Engineer: The target is a DUF4180 domain-containing protein from Chloroflexota.

Target sequence: MNYQVGQRGLIQWVELLPHQALITSENDALDWVGVCGELRALRLLVHESNLPEAFFDLRSGLAGGVLLKFSNYRMRVAAVVSAERASQGRFGEMVQETNRGSQFRVFQDATAAREWLAK

Starting minibinder: MKKQKEVKMSRKVAKALAEQARAVYRALGTREARRFFAIAYKLAQPAELGEPSIFDEDELKLLRRFVRKYLKDLAADVDKAVDQ

Co-folded model of the target and the binder:
């Protein structure tokens, strides 16, 4: 099992288990959209350990492609990422922008991420 | 960057496709069937019904292939929507 289902009232989300590479391509992102669709939930929590190093290097294009896929499928996605990584370089700059929106946000702990997803 | 295409599918076809794609996914259990279901699920979302939906070429190729193989009764309607 590589995910679990979170629930608060009537709101459900898919929560990936840590320490497994689970989103390494746009096809992987679409796979998780399918899991969320099965539950009639468009909410996803991912961990830093589910994402390859290429995701955090924006020059690779992986983050751009994955996040566009999630946006096109109307997903709300929370990522739990270390404070150090979340503040570094161009990824950190992107986080400052996306954390003002409602589609993708980065958090330093899973409780905050779950609270945001349940809103 | 992959080319994007707008697809406009009738409400009746979109709803039938999502229902049948869910059944195909449940029967097969494969990752490709799950991606096929994700595509069909989007087409049936209230915000997408009667509106253009945007997909890339790989998504449309998967959609056509699964419909033609597993949902032949919908193939003409789906191909028409994708070809426009």
């Amino acid at each position: 099992m590589n995910y679990q289902v979170g629930q608060r009232g009537l709101i459900q989300w898919v929560e990936l288990l840590p320490h497994q590479a689970l989103i390494t391509s746009e096809n992987d992102a679409l796979d998780w959209v399918g899991v969320c669709g099965e539950l009639r939930a468009l909410r996803l929590l991912v961990h830093e350990s589910n994402l390859p190093e290429a995701f955090f290097d924006l020059r690779s294009g992986l983050a751009g492609g994955v996040l566009l896929k999630f946006s096109n499928y109307r997903m709300r996605v929370a990522a739990v990422v270390s404070a150090e990584r979340a503040s570094q370089g161009r990824f950190g700059e992107m986080v400052q922008e996306t954390n003002r929106g409602s589609q993708f946000r980065v958090f330093q702990d899973a409780t905050a991420a779950r609270e945001w997803l349940a809103k | 960057m992959k080319k994007q295409k707008e697809v406009k599918m009738s409400r009746k076809v979109a709803k039938a496709l999502a229902e049948q794609a869910r059944a195909v996914y449940r029967a097969l259990g494969t990752r490709e069937a799950r991606r096929f279901f994700a595509i069909a699920y989007k087409l049936a979302q209230p915000a997408e019904l009667g509106e253009p939906s945007i997909f890339d070429e790989d998504e449309l190729k998967l959609l056509r292939r699964f419909v033609r193989k597993y949902l032949k009764d919908l193939a003409a309607d789906v191909d028409k929507a994708v070809d426009q």

Analyst: Every structure and outcome here is a computed prediction, plausible but not verified by measurement.

Engineer: What is the expected effect of Arg35Trp + Tyr41Gln on binding?

Analyst: It is expected to diminish binding, so the start remains the running best. In the binder's second helix, Trp35 still rests against target Asn27, Leu30 and Asp31 but gives up arginine's salt bridge to Asp31. Binder Gln41 only grazes target Gly37, which the tyrosine covers. Either edit could be responsible.

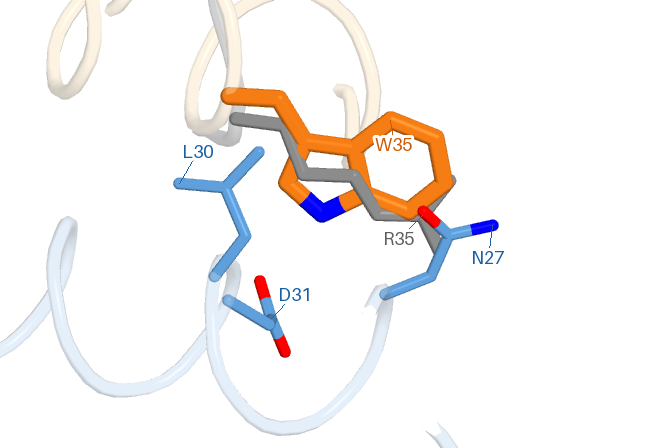
Arg35Trp, with the old side chain gray, the new one orange, and target Asn27, Leu30 and Asp31 blue. These views use one predicted model apiece and draw its polar contacts as dashes; the text counts only contacts that most of the models share.

Engineer: Does Val13Thr + Arg35Trp bind better or worse than the running best?

Analyst: Far better, by prediction, and both edits carry forward. Binder Trp35 trades the salt bridge for a hydrogen bond to target Asn27's backbone, while binder Arg34 pairs with target Asp31. Position 13, in the binder's first helix, has no steady target contact either way. I infer that tryptophan helps and Tyr41Gln hurts the previous candidate, though neither is isolated.

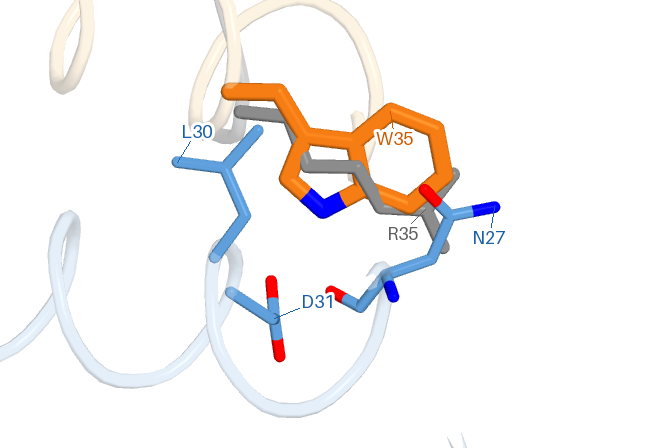
Arg35Trp beside target Asn27, Leu30 and Asp31.

Engineer: Rate Arg22Lys + Tyr41Val as positive, negative or null for affinity.

Analyst: Strongly negative, the prediction says. Arg22, in the binder's first helix, hydrogen-bonds to the backbone of target Gly37 and Glu38, and binder Tyr41 lies against target Gly37 and Leu42. Neither replacement holds a contact. Lysine keeps the charge but lacks arginine's spread of hydrogen-bond donors, and valine probably cannot reach.

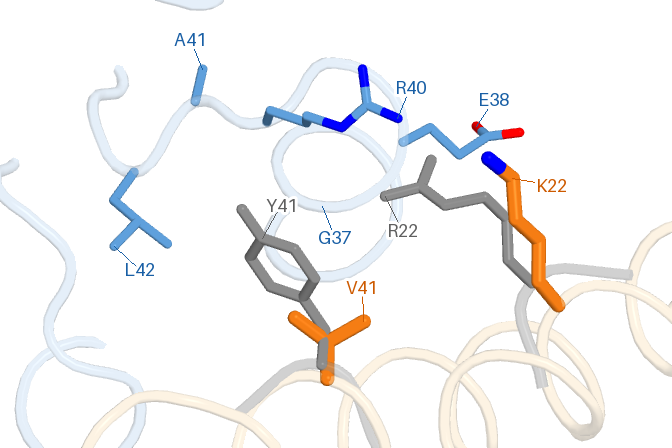
Arg22Lys + Tyr41Val near target Gly37, Glu38, Arg40 and Leu42.

Engineer: What should Phe37Ser + Ala38Ile do to binding?

Analyst: It is expected to diminish binding greatly. In the binder's second helix, Ser37 loses the ring's contact with target Gly37 and Glu38. Binder Ala38 fits against target Leu30 and Val33, whereas isoleucine meets Leu30 and Gly34, perhaps because it is too bulky to sit the same way.

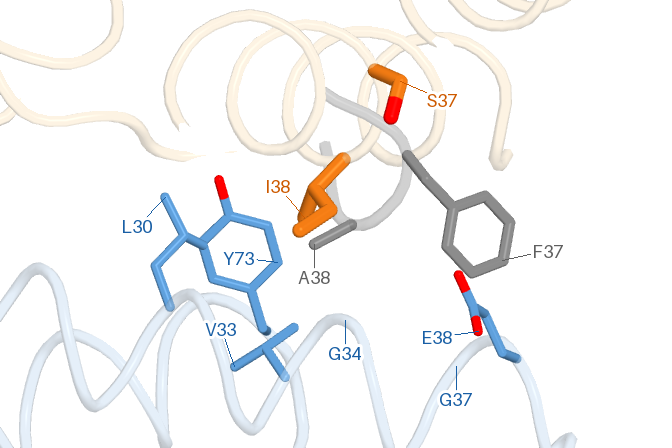
Phe37Ser + Ala38Ile with target Leu30, Val33, Gly34, Gly37 and Glu38.

Engineer: I'm deciding whether to order Gln45Val + Ala47Gln. Better or worse?

Analyst: Much worse; predicted binding drops. Late in the binder's second helix, the shorter Val45 only brushes target Leu42, where glutamine makes fuller contact. Binder Gln47 stays against target Arg74, but binder Glu48 loses its salt bridge there, and binder Phe55 leaves target Tyr73.

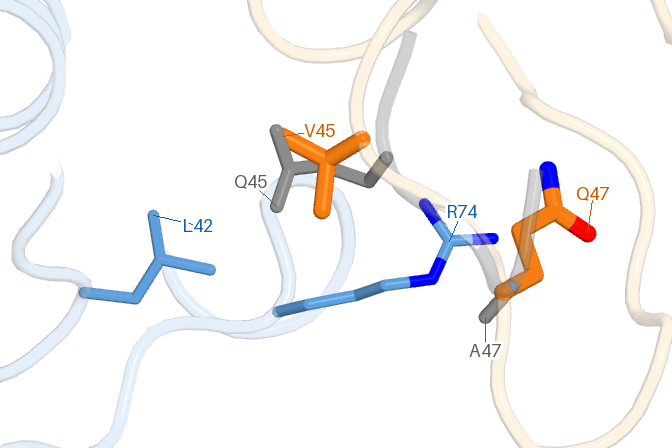
Gln45Val + Ala47Gln beside target Leu42 and Arg74.

Engineer: How do you rate Trp35Thr + Lys42Ser?

Analyst: Most likely null for predicted affinity, so the running best stays. Binder Thr35 loses the hydrogen bond to target Asn27 and most of the ring's packing. Binder Ser42 keeps target Tyr73 but releases Asn72. New contacts, including binder Glu51's salt bridge to target Arg74, may compensate, so tryptophan appears dispensable in this combination.

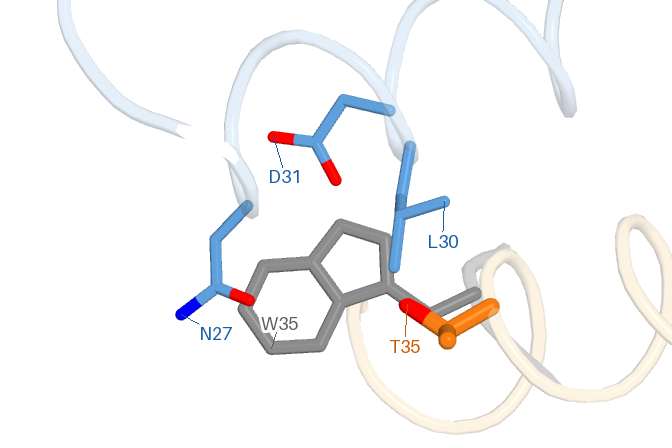
Trp35Thr with target Asn27, Leu30 and Asp31.

Engineer: What effect do you expect from Arg31Asn + Lys42Gln?

Analyst: I expect much weaker binding. Arg31, early in the binder's second helix, forms salt bridges with target Asp28 and Asp31, and neutral asparagine holds neither. Binder Gln42 preserves lysine's hydrogen bond to target Asn72's backbone, making the lost charge at binder position 31 the likelier cause.

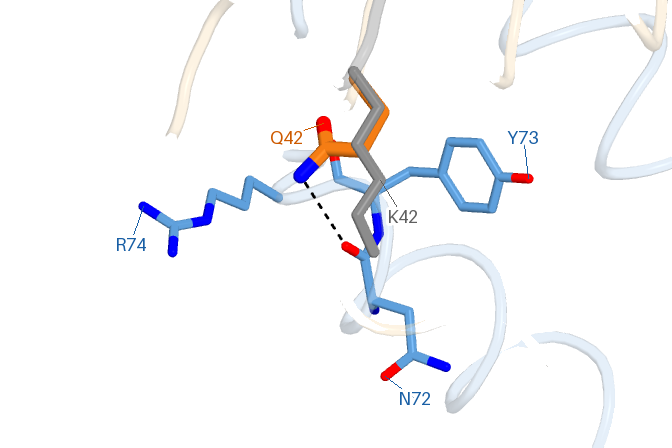
Lys42Gln beside target Asn72, Tyr73 and Arg74.

Engineer: Is Arg31His + Trp35Ile better or worse than the running best?

Analyst: Far worse in predicted binding. Binder His31 hydrogen-bonds to target Asp31 but, being shorter and mostly uncharged, replaces neither salt bridge. Binder Ile35 touches the same residues as tryptophan, yet its side chain cannot donate a hydrogen bond to target Asn27.

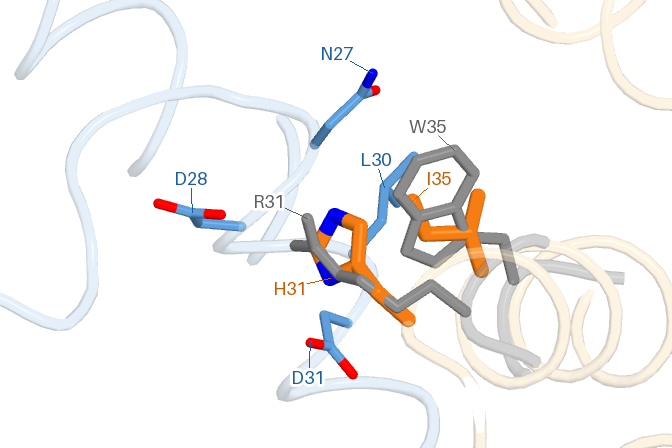
Arg31His + Trp35Ile near target Asn27, Asp28, Leu30 and Asp31.

Engineer: Is Gln4Leu + Lys42Asn positive, negative or null?

Analyst: Null, as modelled, and neither edit is kept. Leu4, in a binder loop, loses glutamine's hydrogen bond to target Asn72, while binder Asn42 retains the bond to that residue's backbone. Target Arg74 switches from binder Ala47 and Glu48 to Pro46, Glu51 and Pro52, apparently an even trade.

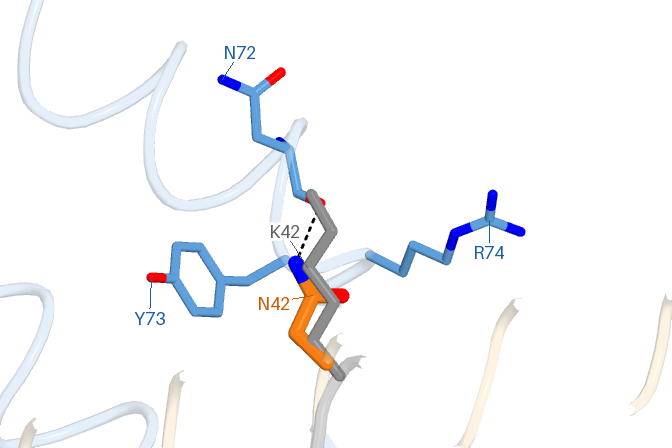
Lys42Asn with target Asn72, Tyr73 and Arg74.

Engineer: What is the expected effect of Tyr41Asp + Gln45Phe?

Analyst: Binding is expected to fall sharply. Binder Asp41 scarcely reaches target Gly37, and both edited positions lose target Leu42. A short, charged side chain seems a poor substitute for a ring on this nonpolar patch, and binder Phe45 finds no steady partner.

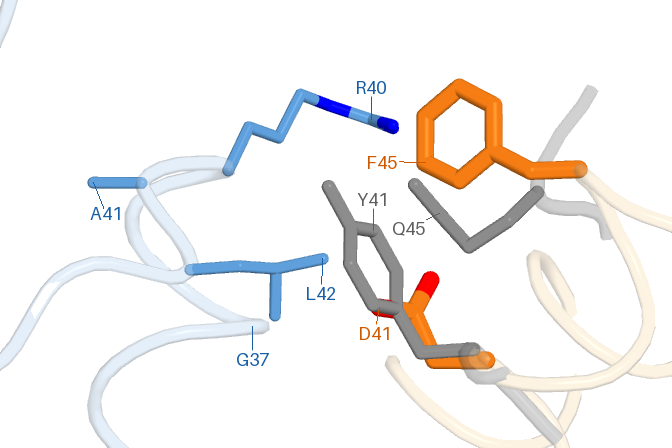
Tyr41Asp + Gln45Phe near target Gly37, Arg40, Ala41 and Leu42.

Engineer: Would Arg34Tyr + Glu48Ala bind better or worse?

Analyst: It is predicted to bind far worse, with no reliable placement on the target. In the running best, binder Arg34 pairs with target Asp31, and binder Glu48 with target Arg74. Removing both charges plausibly loosens both ends of the second helix.

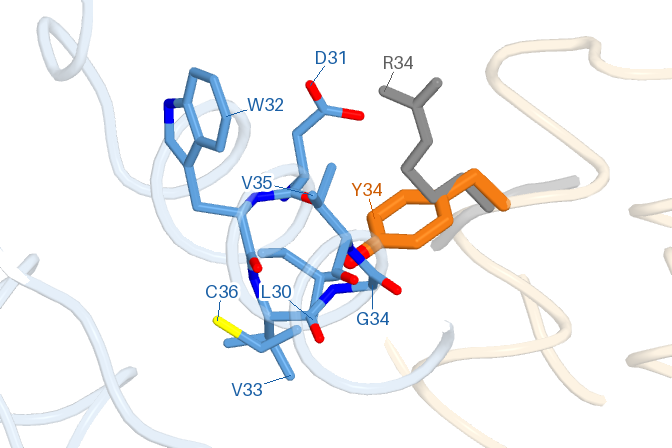
Arg34Tyr laid onto the earlier design's pose, near target Asp31, Gly34 and Val35.

Engineer: Rate Phe37Leu + Lys42Asn for affinity.

Analyst: Null is the prediction, so the running best stands. Binder Leu37 loses the ring's contact with target Gly37 and Glu38, while binder Asn42 holds target Asn72 and Tyr73. The ring seems expendable here, suggesting that Phe37Ser + Ala38Ile suffers from serine's small, polar side chain or isoleucine's bulk.

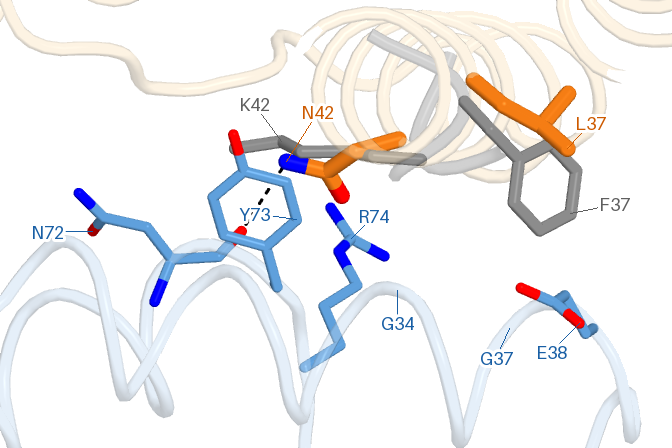
Phe37Leu + Lys42Asn with target Gly37, Glu38, Asn72, Tyr73 and Arg74.

Engineer: How should Ala47Tyr + Glu48Trp affect binding?

Analyst: It is expected to weaken binding severely. Binder Ala47 and Glu48 both lie against target Arg74, with glutamate supplying the opposite charge. Large rings may crowd that spot, but the complex is too uncertain to show new contacts.

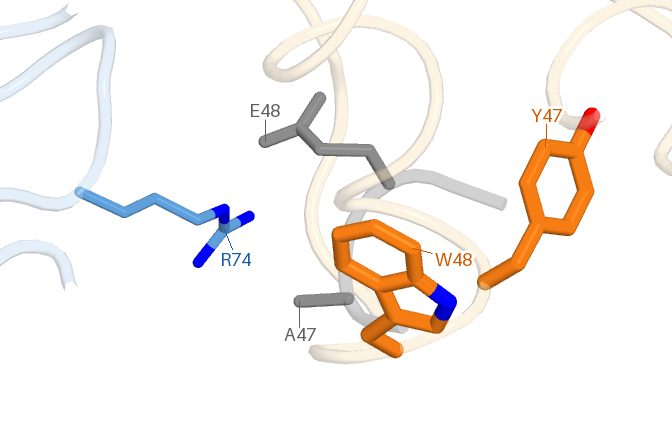
Ala47Tyr + Glu48Trp laid onto the earlier design's pose, beside target Arg74.

Engineer: If I order Tyr25Lys + Arg31Lys, is binding better or worse?

Analyst: Much worse by prediction, with no dependable binding position. In the running best, Tyr25 on the binder's first helix leans on target Glu38, and binder Arg31 bridges target Asp28 and Asp31. Positive charge alone seems insufficient to replace the ring and the arginine together.

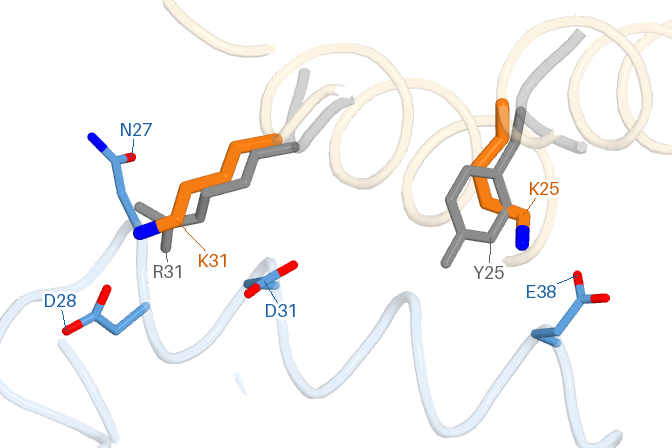
Tyr25Lys + Arg31Lys near target Asp28, Asp31 and Glu38.

Engineer: Positive, negative or null for Trp35Glu + Glu59Tyr?

Analyst: Strongly negative for computed affinity, and the new contacts are unresolved. Glu59, in the binder's third helix, forms a salt bridge with target Lys69 and a hydrogen bond with target Tyr73. Tyrosine removes that charge, while binder Glu35 could repel target Asp31.

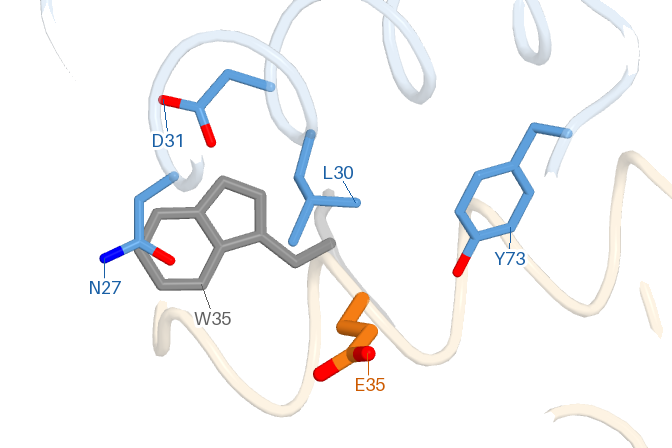
Trp35Glu with target Asn27, Leu30 and Asp31.

Engineer: What do you expect from Gln4Leu + Trp35Leu?

Analyst: I expect greatly diminished binding, and no trustworthy arrangement emerges. Leucine side chains cannot make binder Gln4's hydrogen bond to target Asn72 or binder Trp35's to target Asn27. Other candidates tolerate losing each bond, however, so the contacts don't fully explain this.

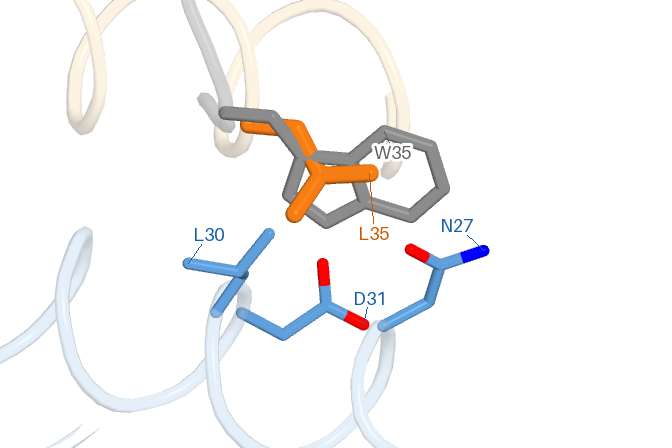
Trp35Leu beside target Asn27, Leu30 and Asp31.

Engineer: Does Arg22His + Ile39Leu bind better or worse?

Analyst: Far worse, as predicted, and the binder's placement is uncertain. Histidine is probably too short for binder Arg22's hydrogen bonds to the backbone of target Gly37 and Glu38. Binder Ile39 only skims target Tyr73, though its replacement could also matter.

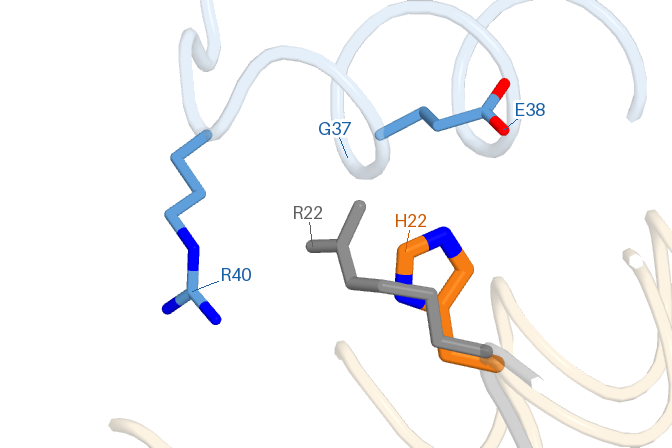
Arg22His near target Gly37, Glu38 and Arg40.

Engineer: Rate Lys42Asn + Pro46Gly for affinity.

Analyst: Positive, by prediction, and this becomes the running best. Binder Asn42 keeps target Asn72 and Tyr73 and adds side-chain and backbone hydrogen bonds to target Arg74, which leaves binder Ala47 and Glu48 for Glu51 and Pro52. Binder Gly46 makes only faint contact, where proline makes no steady one. Since the other Lys42Asn candidates show no gain, glycine may free the backbone to position asparagine.

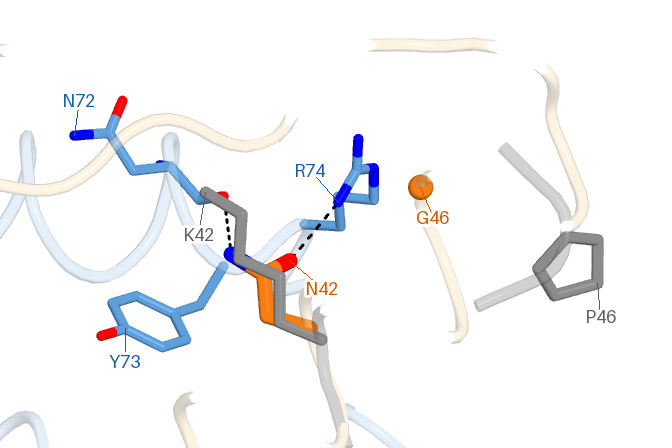
Lys42Asn + Pro46Gly with target Asn72, Tyr73 and Arg74.

Engineer: Which candidate is best overall?

Analyst: The one carrying Val13Thr + Arg35Trp + Lys42Asn + Pro46Gly, predicted to bind far better than the start: MKKQKEVKMSRKTAKALAEQARAVYRALGTREARWFFAIAYNLAQGAELGEPSIFDEDELKLLRRFVRKYLKDLAADVDKAVDQ

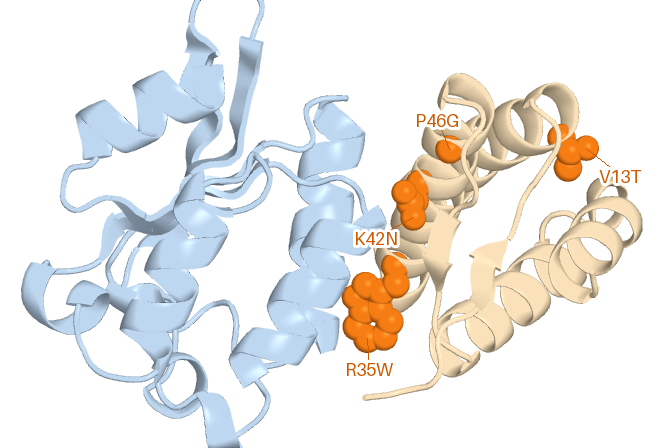
The final complex, with the target pale blue, the binder pale orange and side chains that differ from the start as orange spheres.

Engineer: What does this target want from a binder?

Analyst: The predictions favor arginines at binder positions 31 and 34 facing the acidic patch of target Asp28 and Asp31, and another at 22 for the backbone of target Gly37 and Glu38. They favor binder Trp35 and a small Ala38 against target Leu30, and binder Tyr41 and Gln45 against target Leu42. Farther along, they favor binder Asn42 together with Gly46, an acidic partner such as binder Glu51 for target Arg74, and binder Glu59 for target Lys69 and Tyr73.

They disfavor replacing those arginines, shrinking binder Tyr41, or placing large rings at binder positions 47 and 48. At binder position 35, candidates with isoleucine, leucine or glutamate fare poorly, although threonine is tolerated alongside Ser42. Because the edits come in pairs, each single-position preference remains an inference.